User: The target is the bacterial protein-export protein SecB. What chemical problem does this site pose for a 66-residue minibinder?

Target sequence: MTNAPPPPQNPQPPQGQAPQQAPNAPLIMHGQYIKDMSFENPRAPQSLIEQTQPQLSLNVQVTNRQFDAKTFEVALSIEANAKTPKDEPLFMLELVYAGTVSIGEVPQEAYGPLLFIETPRLLFPFARAVVANATREAGFPPLNIAPVDFVALYRQQLEANGGKMPGIAGGPVGHA

Starting design: GYARPEYRFYPDGTVELTFRFEDEDGEPVEIELELSMEEALELAERLAGLSPEEQLEVVREFKRRR

Folding the sequences together gives this model.
């Protein structure tokens, strides 16, 4: 009788089924760790005396390794190179900061964003703290790396990899 | 030291965090939080670089915020 779009008024099953849908299974990050780290101060002690303003070059990447259908290691790789304005080295740092995750019952298209966006977002504050502490302990002012846009990074890595992300094997969801 | 929180995050943006600490008597303490992703990221930033004892204080503060 109305011109309004009809609401979907077919009798819904009792709401008891809504709490039972499987997609409420979470992605679980079980642990975090430094997988690899190196720090070089090649002109110490002179680099520490100069007190120059560093020029920073930063490279951030996200990779993963699959252990089984639902279990992954997500690695956040950070390379930081600092130089004086005269292009003299101050320090070089490489960090691989990783976490082990398991993915519940989610659509396959969600795997990429969960592993390359959401998981790195949670790893990043801890990786940033490792970087700051390493530079401080090395005798430099602590390096506080700026926030990373992991959506943009994910897109960039997809483009560099021909539209596919390494380490997401075909169909971890639904292969039995 | 570092804490080993479990993060459980769901497609709808809900994040459940489970922290397992030891109190001053060495007894296990388990604290669960349900946060938005934005709140969970704030908490992670607060926790990063802290000792387990400092992290327990921060987690208890977040639990009290309600």
């Amino acid at each position: 009788m109305t011109n309004a779009p009809p609401p979907p008024q077919n009798p819904q099953p009792p709401q008891g089924q809504a709490p039972q849908q499987a997609p409420n299974a979470p992605l679980i990050m079980h642990g975090q760790y430094i997988k690899d780290m190196s720090f070089e101060n090649p002109r110490a002690p002179q680099s520490l005396i100069e007190q120059t303003q560093p020029q920073l070059s930063l490279n951030v990447q996200v990779t993963n390794r699959q252990f089984d259908a639902k279990t992954f290691e997500v690695a956040l790789s950070i390379e930081a190179n600092a130089k004086t304005p005269k292009d003299e080295p101050l320090f070089m740092l490489e960090l691989v900061y990783a976490g082990t995750v398991s993915i519940g019952e989610v659509p396959q298209e969600a795997y990429g964003p969960l592993l390359f966006i959401e998981t790195p977002r949670l790893l990043f504050p801890f990786a940033r703290a490792v970087v700051a502490n390493a530079t401080r302990e090395a005798g430099f002012p602590p390096l506080n790396i700026a926030p990373v846009d992991f959506v943009a990074l994910y897109r960039q890595q997809l483009e560099a990899n021909g539209g596919k992300m390494p380490g997401i094997a075909g169909g971890p969801v639904g292969h039995a | 030291g570092y804490a080993r929180p479990e993060y459980r995050f769901y497609p709808d943006g809900t994040v459940e965090l489970t922290f397992r600490f030891e109190d001053e008597d060495g007894e296990p303490v388990e604290i669960e939080l349900e946060l938005s992703m934005e709140e969970a990221l704030e908490l992670a930033e607060r926790l990063a670089g802290l000792s387990p004892e400092e992290q327990l204080e921060v987690v208890r503060e977040f639990k009290r915020r309600r």

Advisor: The site combines a strand edge, which offers backbone hydrogen bonds, with a helical surface where greasy and charged side chains lie together. A binder has to satisfy both at once. In the starting design, Tyr7 and Phe9 of the binder's first strand pair with the backbone of target Met29 and Leu27, while its first helix lies against target Arg121, Leu122, Pro125 and Phe126. All structures and binding outcomes here are computed, not measured.

User: What does Y10W do to the starting design?

Advisor: It is predicted to be neutral, so the start remains the running best. On the binder's first strand, Tyr10 rests against the target loop at Asn24, Ala25 and Pro26. Tryptophan keeps Asn24 and Ala25 but leaves Pro26, and its larger ring apparently adds nothing.

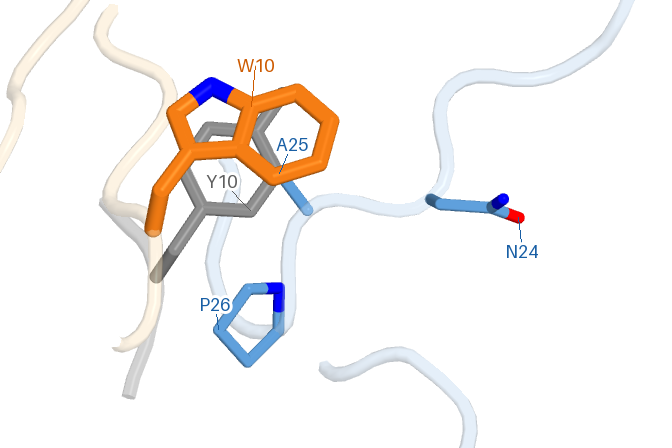
Y10W beside target Asn24, Ala25 and Pro26, with the old side chain gray, the new one orange and target residues blue. Throughout, dashed lines are the polar contacts of just the one model drawn; the description keeps to bonds found in a majority of the models.

User: And A48Y, in the loop after the first helix?

Advisor: The modelled interaction gets much weaker. Ala48 sits against target Phe126, whereas the tyrosine variant has no reliable pose. There may be too little room for a ring.

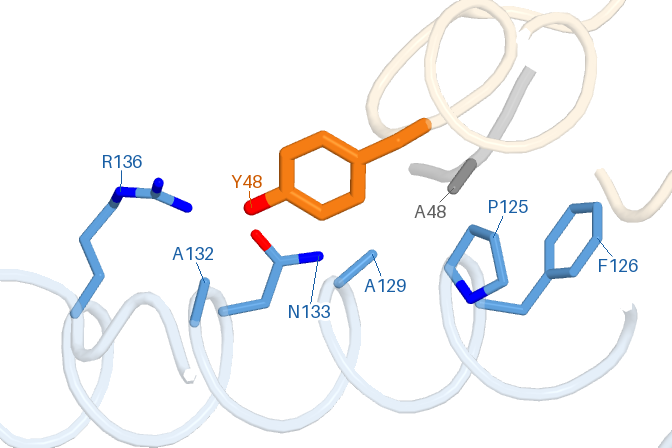
A48Y laid onto the earlier design's pose, near target Pro125, Phe126 and Ala129.

User: What about P5F, early in the first strand?

Advisor: It outperforms the start in silico by a wide margin and becomes the running best. Pro5 only grazes target Met29, but phenylalanine reaches target Phe126. Binder Glu6 also gains contact with target Ile28 and a hydrogen bond to His30, and binder Tyr7 bonds to target Gln32. Aromatic packing probably helps, and removing proline may let the strand settle better.

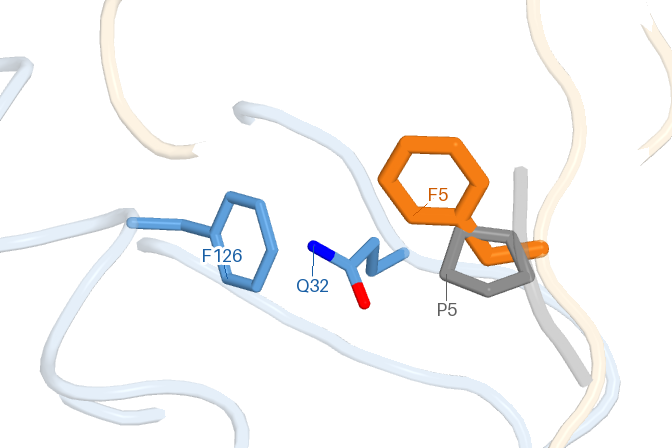
P5F with target Gln32 and Phe126.

User: How does F9Y fare on that design?

Advisor: This variant is far less likely to bind, by the model. Phe9 lies against target Leu27, Glu118 and Leu122. Tyrosine keeps the backbone bond but packs against target Leu114 instead, the binder shifts, and its bonds to target His30 and Gln32 disappear. In this setting, the added hydroxyl seems hard to accommodate.

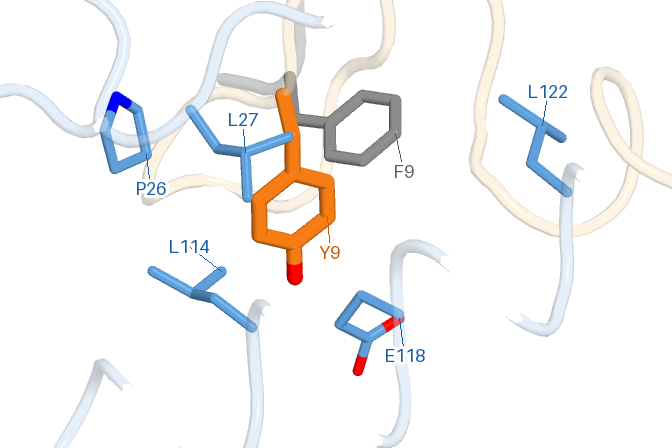
F9Y among target Pro26, Leu27, Leu114, Glu118 and Leu122.

User: What happens with R8M, one position earlier?

Advisor: It is predicted to be strongly deleterious. Arg8 lies against target Ile28, while methionine merely brushes Ala22, Leu27 and Ile28. The binder moves and loses its bonds to target His30 and Gln32. Arginine may suit a strand edge because its stem can pack while its charged tip stays in water.

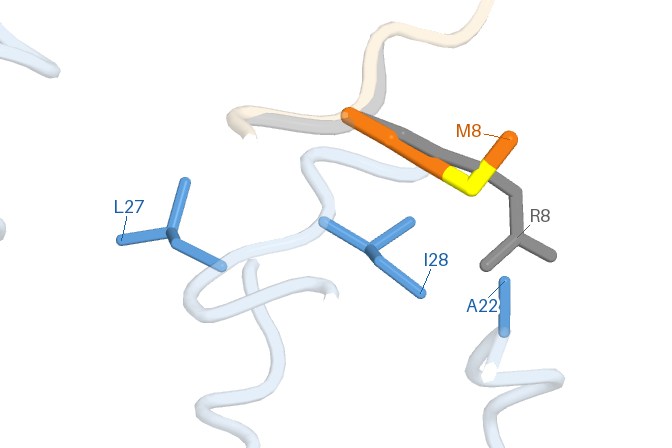
R8M near target Ala22, Leu27 and Ile28, with the old binder laid onto the new pose.

User: And the combination F5Q+R8M+A44E?

Advisor: It underperforms badly in silico, with no dependable pose. It replaces the binder residues that meet target Phe126 (Phe5), Ile28 (Arg8), and Pro125 and Phe126 (Ala44, in the helix). Polar groups plausibly suit that greasy patch poorly, but R8M is already costly alone, so the other substitutions cannot be judged separately.

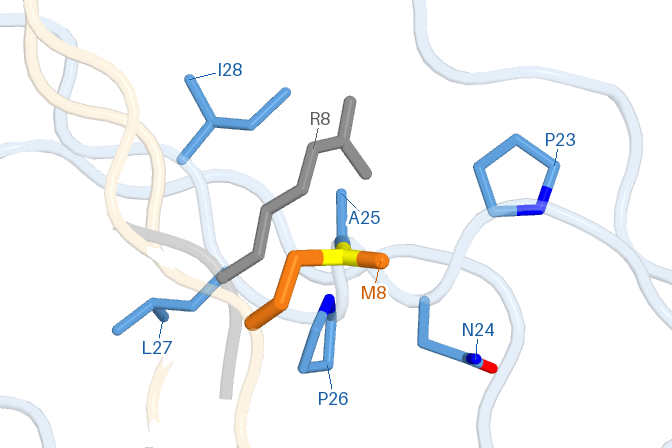
R8M, from the combined variant, beside the target stretch from Pro23 to Ile28.

User: What does the next step, F9W, do?

Advisor: The modelled interaction becomes much weaker. Tryptophan keeps the backbone bond to target Leu27 but trades packing on Leu27, Glu118 and Leu122 for Pro26 and Leu114. The binder shifts, and its Glu6 and Tyr7 let go of target Ile28, His30 and Gln32. The double ring is probably too bulky for phenylalanine's place.

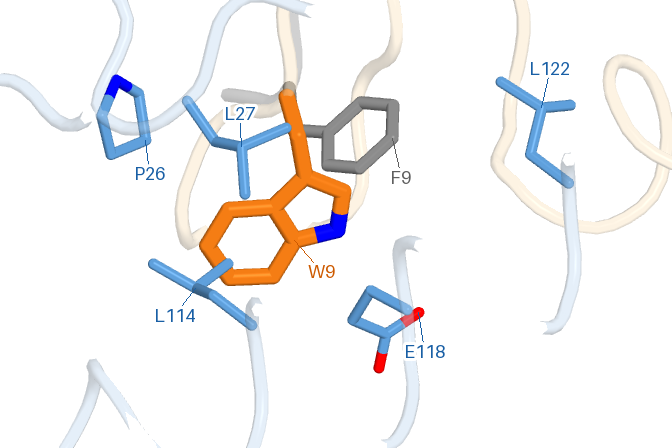
F9W among target Pro26, Leu27, Leu114, Glu118 and Leu122.

User: And F9E?

Advisor: Binding is far less likely, by the model, and no trustworthy pose emerges. Glutamate would put a negative charge between the target's leucines and close to its Glu118, a likely mismatch for a space that held a ring.

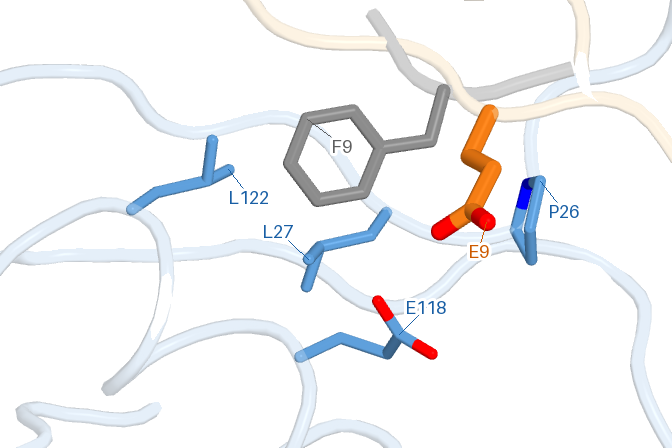
F9E with target Pro26, Leu27, Glu118 and Leu122.

User: What about L47F, in the binder's first helix?

Advisor: The substitution is predicted to be highly deleterious. Leucine and phenylalanine both touch target Phe126. Binder Ala48 loses target Pro125 and binder Phe5 gains target Gln32, but these small changes do not explain so large a drop.

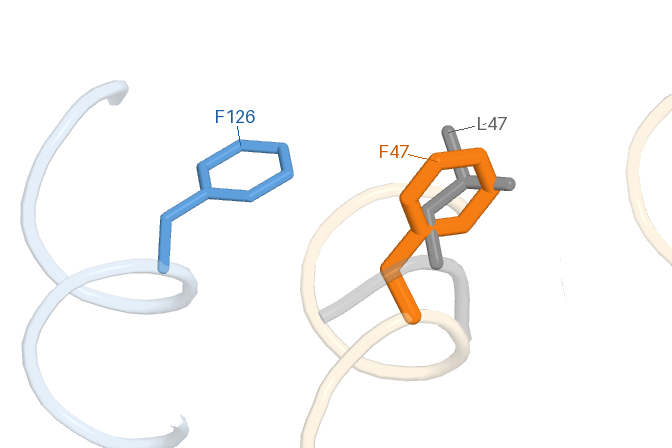
L47F beside target Phe126.

User: How does L41V, in the same helix, compare?

Advisor: The modelled interaction gets stronger, and this becomes the running best, carrying P5F+L41V. Leu41 touches target Arg121 and Leu122, while valine touches only Arg121. A shorter side chain might let the helix sit more comfortably, though the contacts alone do not account for the gain.

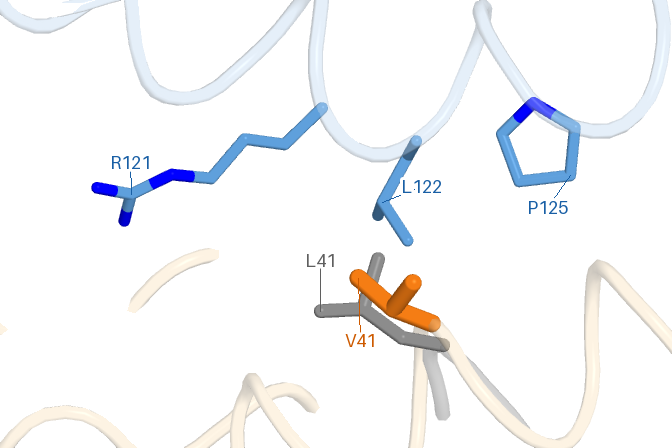
L41V near target Arg121, Leu122 and Pro125.

User: What does F9R do on this background?

Advisor: It underperforms heavily in silico. Arginine forms a salt bridge with target Glu118 but gives up phenylalanine's backbone bond to Leu27 and its packing on Leu27 and Leu122. The bonds to target His30 and Gln32 also go. A charge pair seems a poor exchange for strand pairing and a sheltered ring.

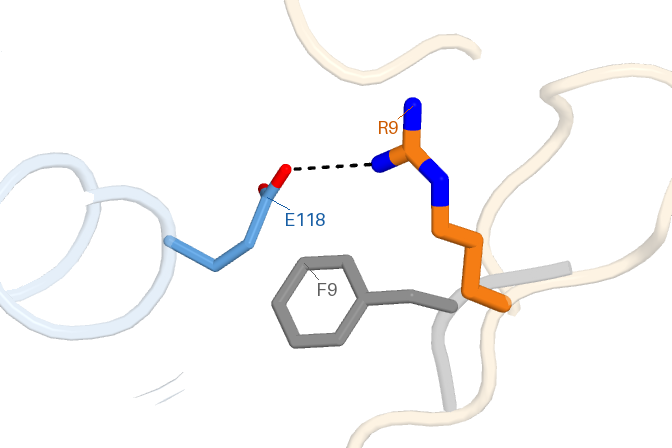
R9 of F9R beside target Glu118, with the old binder laid onto the new pose.

User: And R8L?

Advisor: The result is much less likely to bind, by the model. Arg8 here touches target Ala25 and Ile28, whereas leucine meets Pro26. Binder Tyr7 loses its backbone pairing with target Met29, and the side-chain bonds to His30 and Gln32 vanish. New bonds from binder Arg4 to the target His30 backbone, and from Tyr7 to target Thr119, apparently cannot compensate.

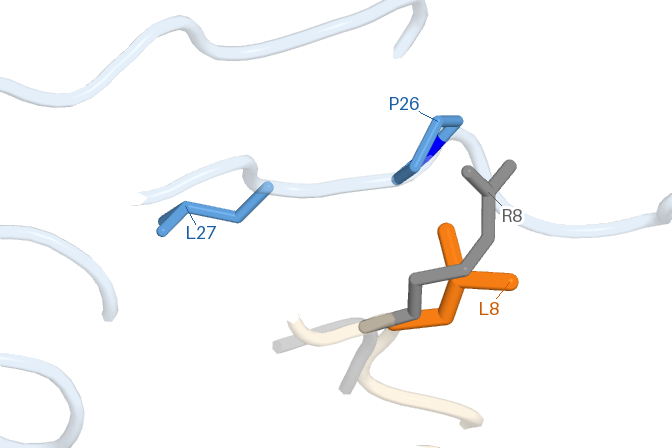
R8L near target Pro26 and Leu27, with the old binder laid onto the new pose.

User: What is the effect of Y10I?

Advisor: The modelled interaction weakens sharply. Tyr10 covers target Pro23, Asn24 and Ala25, but isoleucine hardly reaches Pro26, and binder Tyr7 loses its bond to target Gln32. Since tryptophan is tolerated, this loop seems to favor a broad aromatic face.

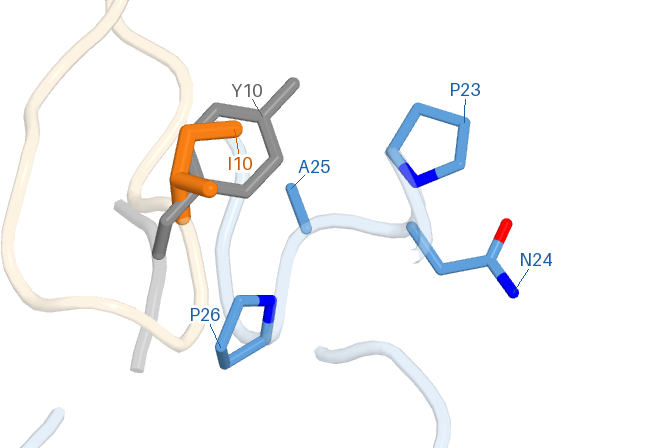
Y10I beside target Pro23, Asn24, Ala25 and Pro26.

User: How does F9W behave with Val41 present?

Advisor: It is again predicted to be strongly deleterious. The backbone bond survives, but the ring leaves target Leu27 and Leu122 for Leu114 and Glu118. Binder Glu6 and Tyr7 once more lose target Ile28, His30 and Gln32, consistent with an oversized ring disturbing the strand.

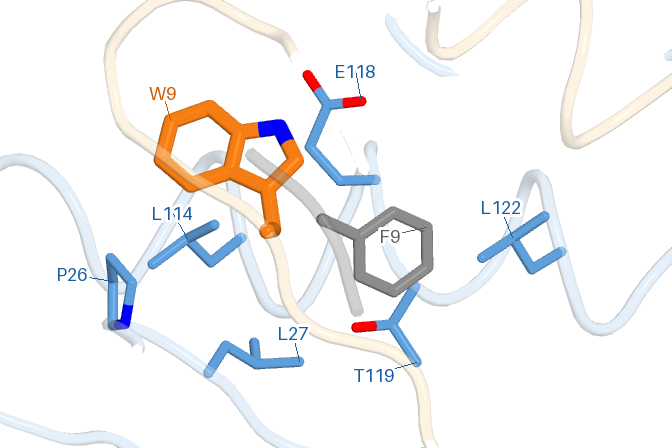
F9W among target Leu27, Leu114, Glu118, Thr119 and Leu122.

User: And R8F?

Advisor: It underperforms the running best by a long way in silico. Phenylalanine keeps target Ile28 but not Ala25, and binder Glu6 loses its bond to target His30. Methionine, leucine and phenylalanine all fare poorly here, suggesting that arginine's reach or charge matters beyond greasy contact.

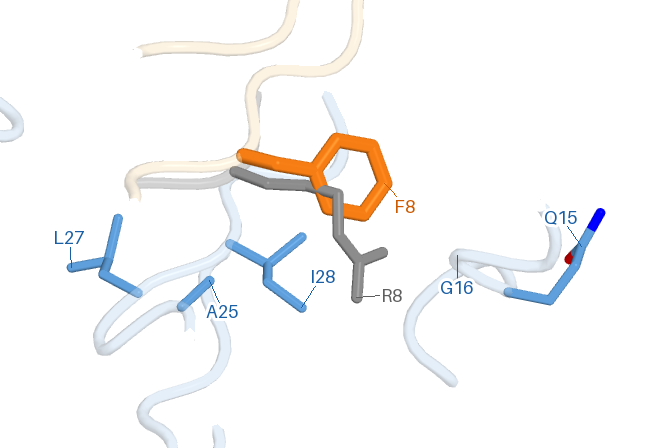
R8F near target Ala25, Leu27 and Ile28.

User: What about A40F, in the first helix?

Advisor: It is predicted to be about neutral and is not carried forward. Ala40 scarcely meets target Leu122, while phenylalanine packs against Leu122 and Phe126. Binder Tyr7, Phe9 and Val41 pick up contacts too, but Phe5 loses target Phe126, and Tyr7 loses its packing on target Met29 and its bond to Gln32. The gains and losses seem to cancel.

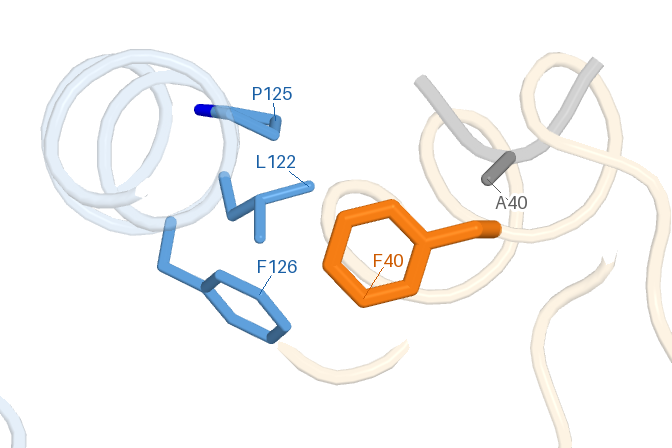
A40F with target Leu122, Pro125 and Phe126.

User: What does F9Y+F21V+R66Q do?

Advisor: It outperforms the running best in silico and takes its place. Tyr9 keeps phenylalanine's backbone bond and its packing on target Leu27 and Leu122, adds Glu118 and Thr119, and hydrogen-bonds to Thr119. Binder positions 21, in the second strand, and 66, at the chain's end, make no lasting target contact before or after. The bonds to target His30 and Gln32 are lost, as is binder Met37's contact with target Arg121.

F9Y alone is strongly deleterious in the earlier prediction, before Val41. The accompanying changes may let the ring seat itself so that its hydroxyl finds a partner, but no single substitution can take the credit.

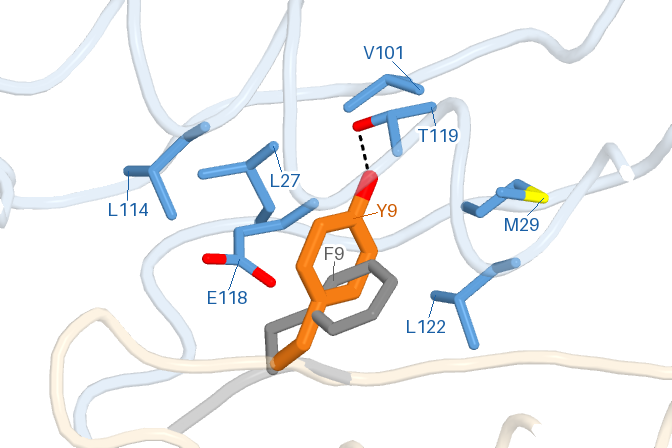
F9Y, from the combined variant, among target Leu27, Glu118, Thr119 and Leu122.

User: Which design is best overall?

Advisor: That one, which carries P5F+F9Y+F21V+L41V+R66Q. It has a confidently predicted interface and is far more likely to bind than the start, by the model.

Final design: GYARFEYRYYPDGTVELTFRVEDEDGEPVEIELELSMEEAVELAERLAGLSPEEQLEVVREFKRRQ

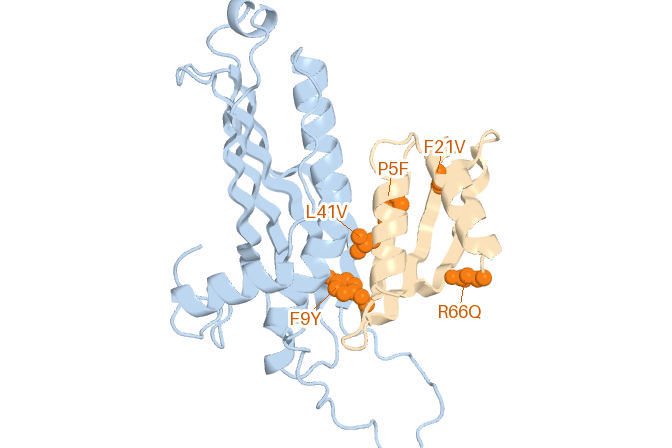
The whole final complex, with the target pale blue, the binder pale orange and side chains that differ from the start as orange spheres.

User: So what does this target want from a binder?

Advisor: The predictions favor a strand whose positions 7 and 9 pair with the backbone of target Met29 and Leu27, with Tyr7 packing on target Met29 and Leu122. Binder position 9 wants a single aromatic ring against target Leu27 and Leu122: phenylalanine, or tyrosine in a setting where it reaches Thr119. Position 8 favors arginine over target Ile28, and position 10 a large aromatic against the target loop. Phenylalanine is favored over proline at position 5, although it is not among the final design's steady contacts. The bonds to target His30 and Gln32 appear dispensable.

On the binder's helical side, the predictions favor compact nonpolar residues: Met37 against target Glu118 and Leu122, Val41 against Arg121, and Ala44, Leu47 and Ala48 around Phe126, with Glu45 resting on Pro125. They argue against charge or tryptophan at binder position 9, greasy replacements at 8, isoleucine at 10, and aromatic rings at 47 or 48.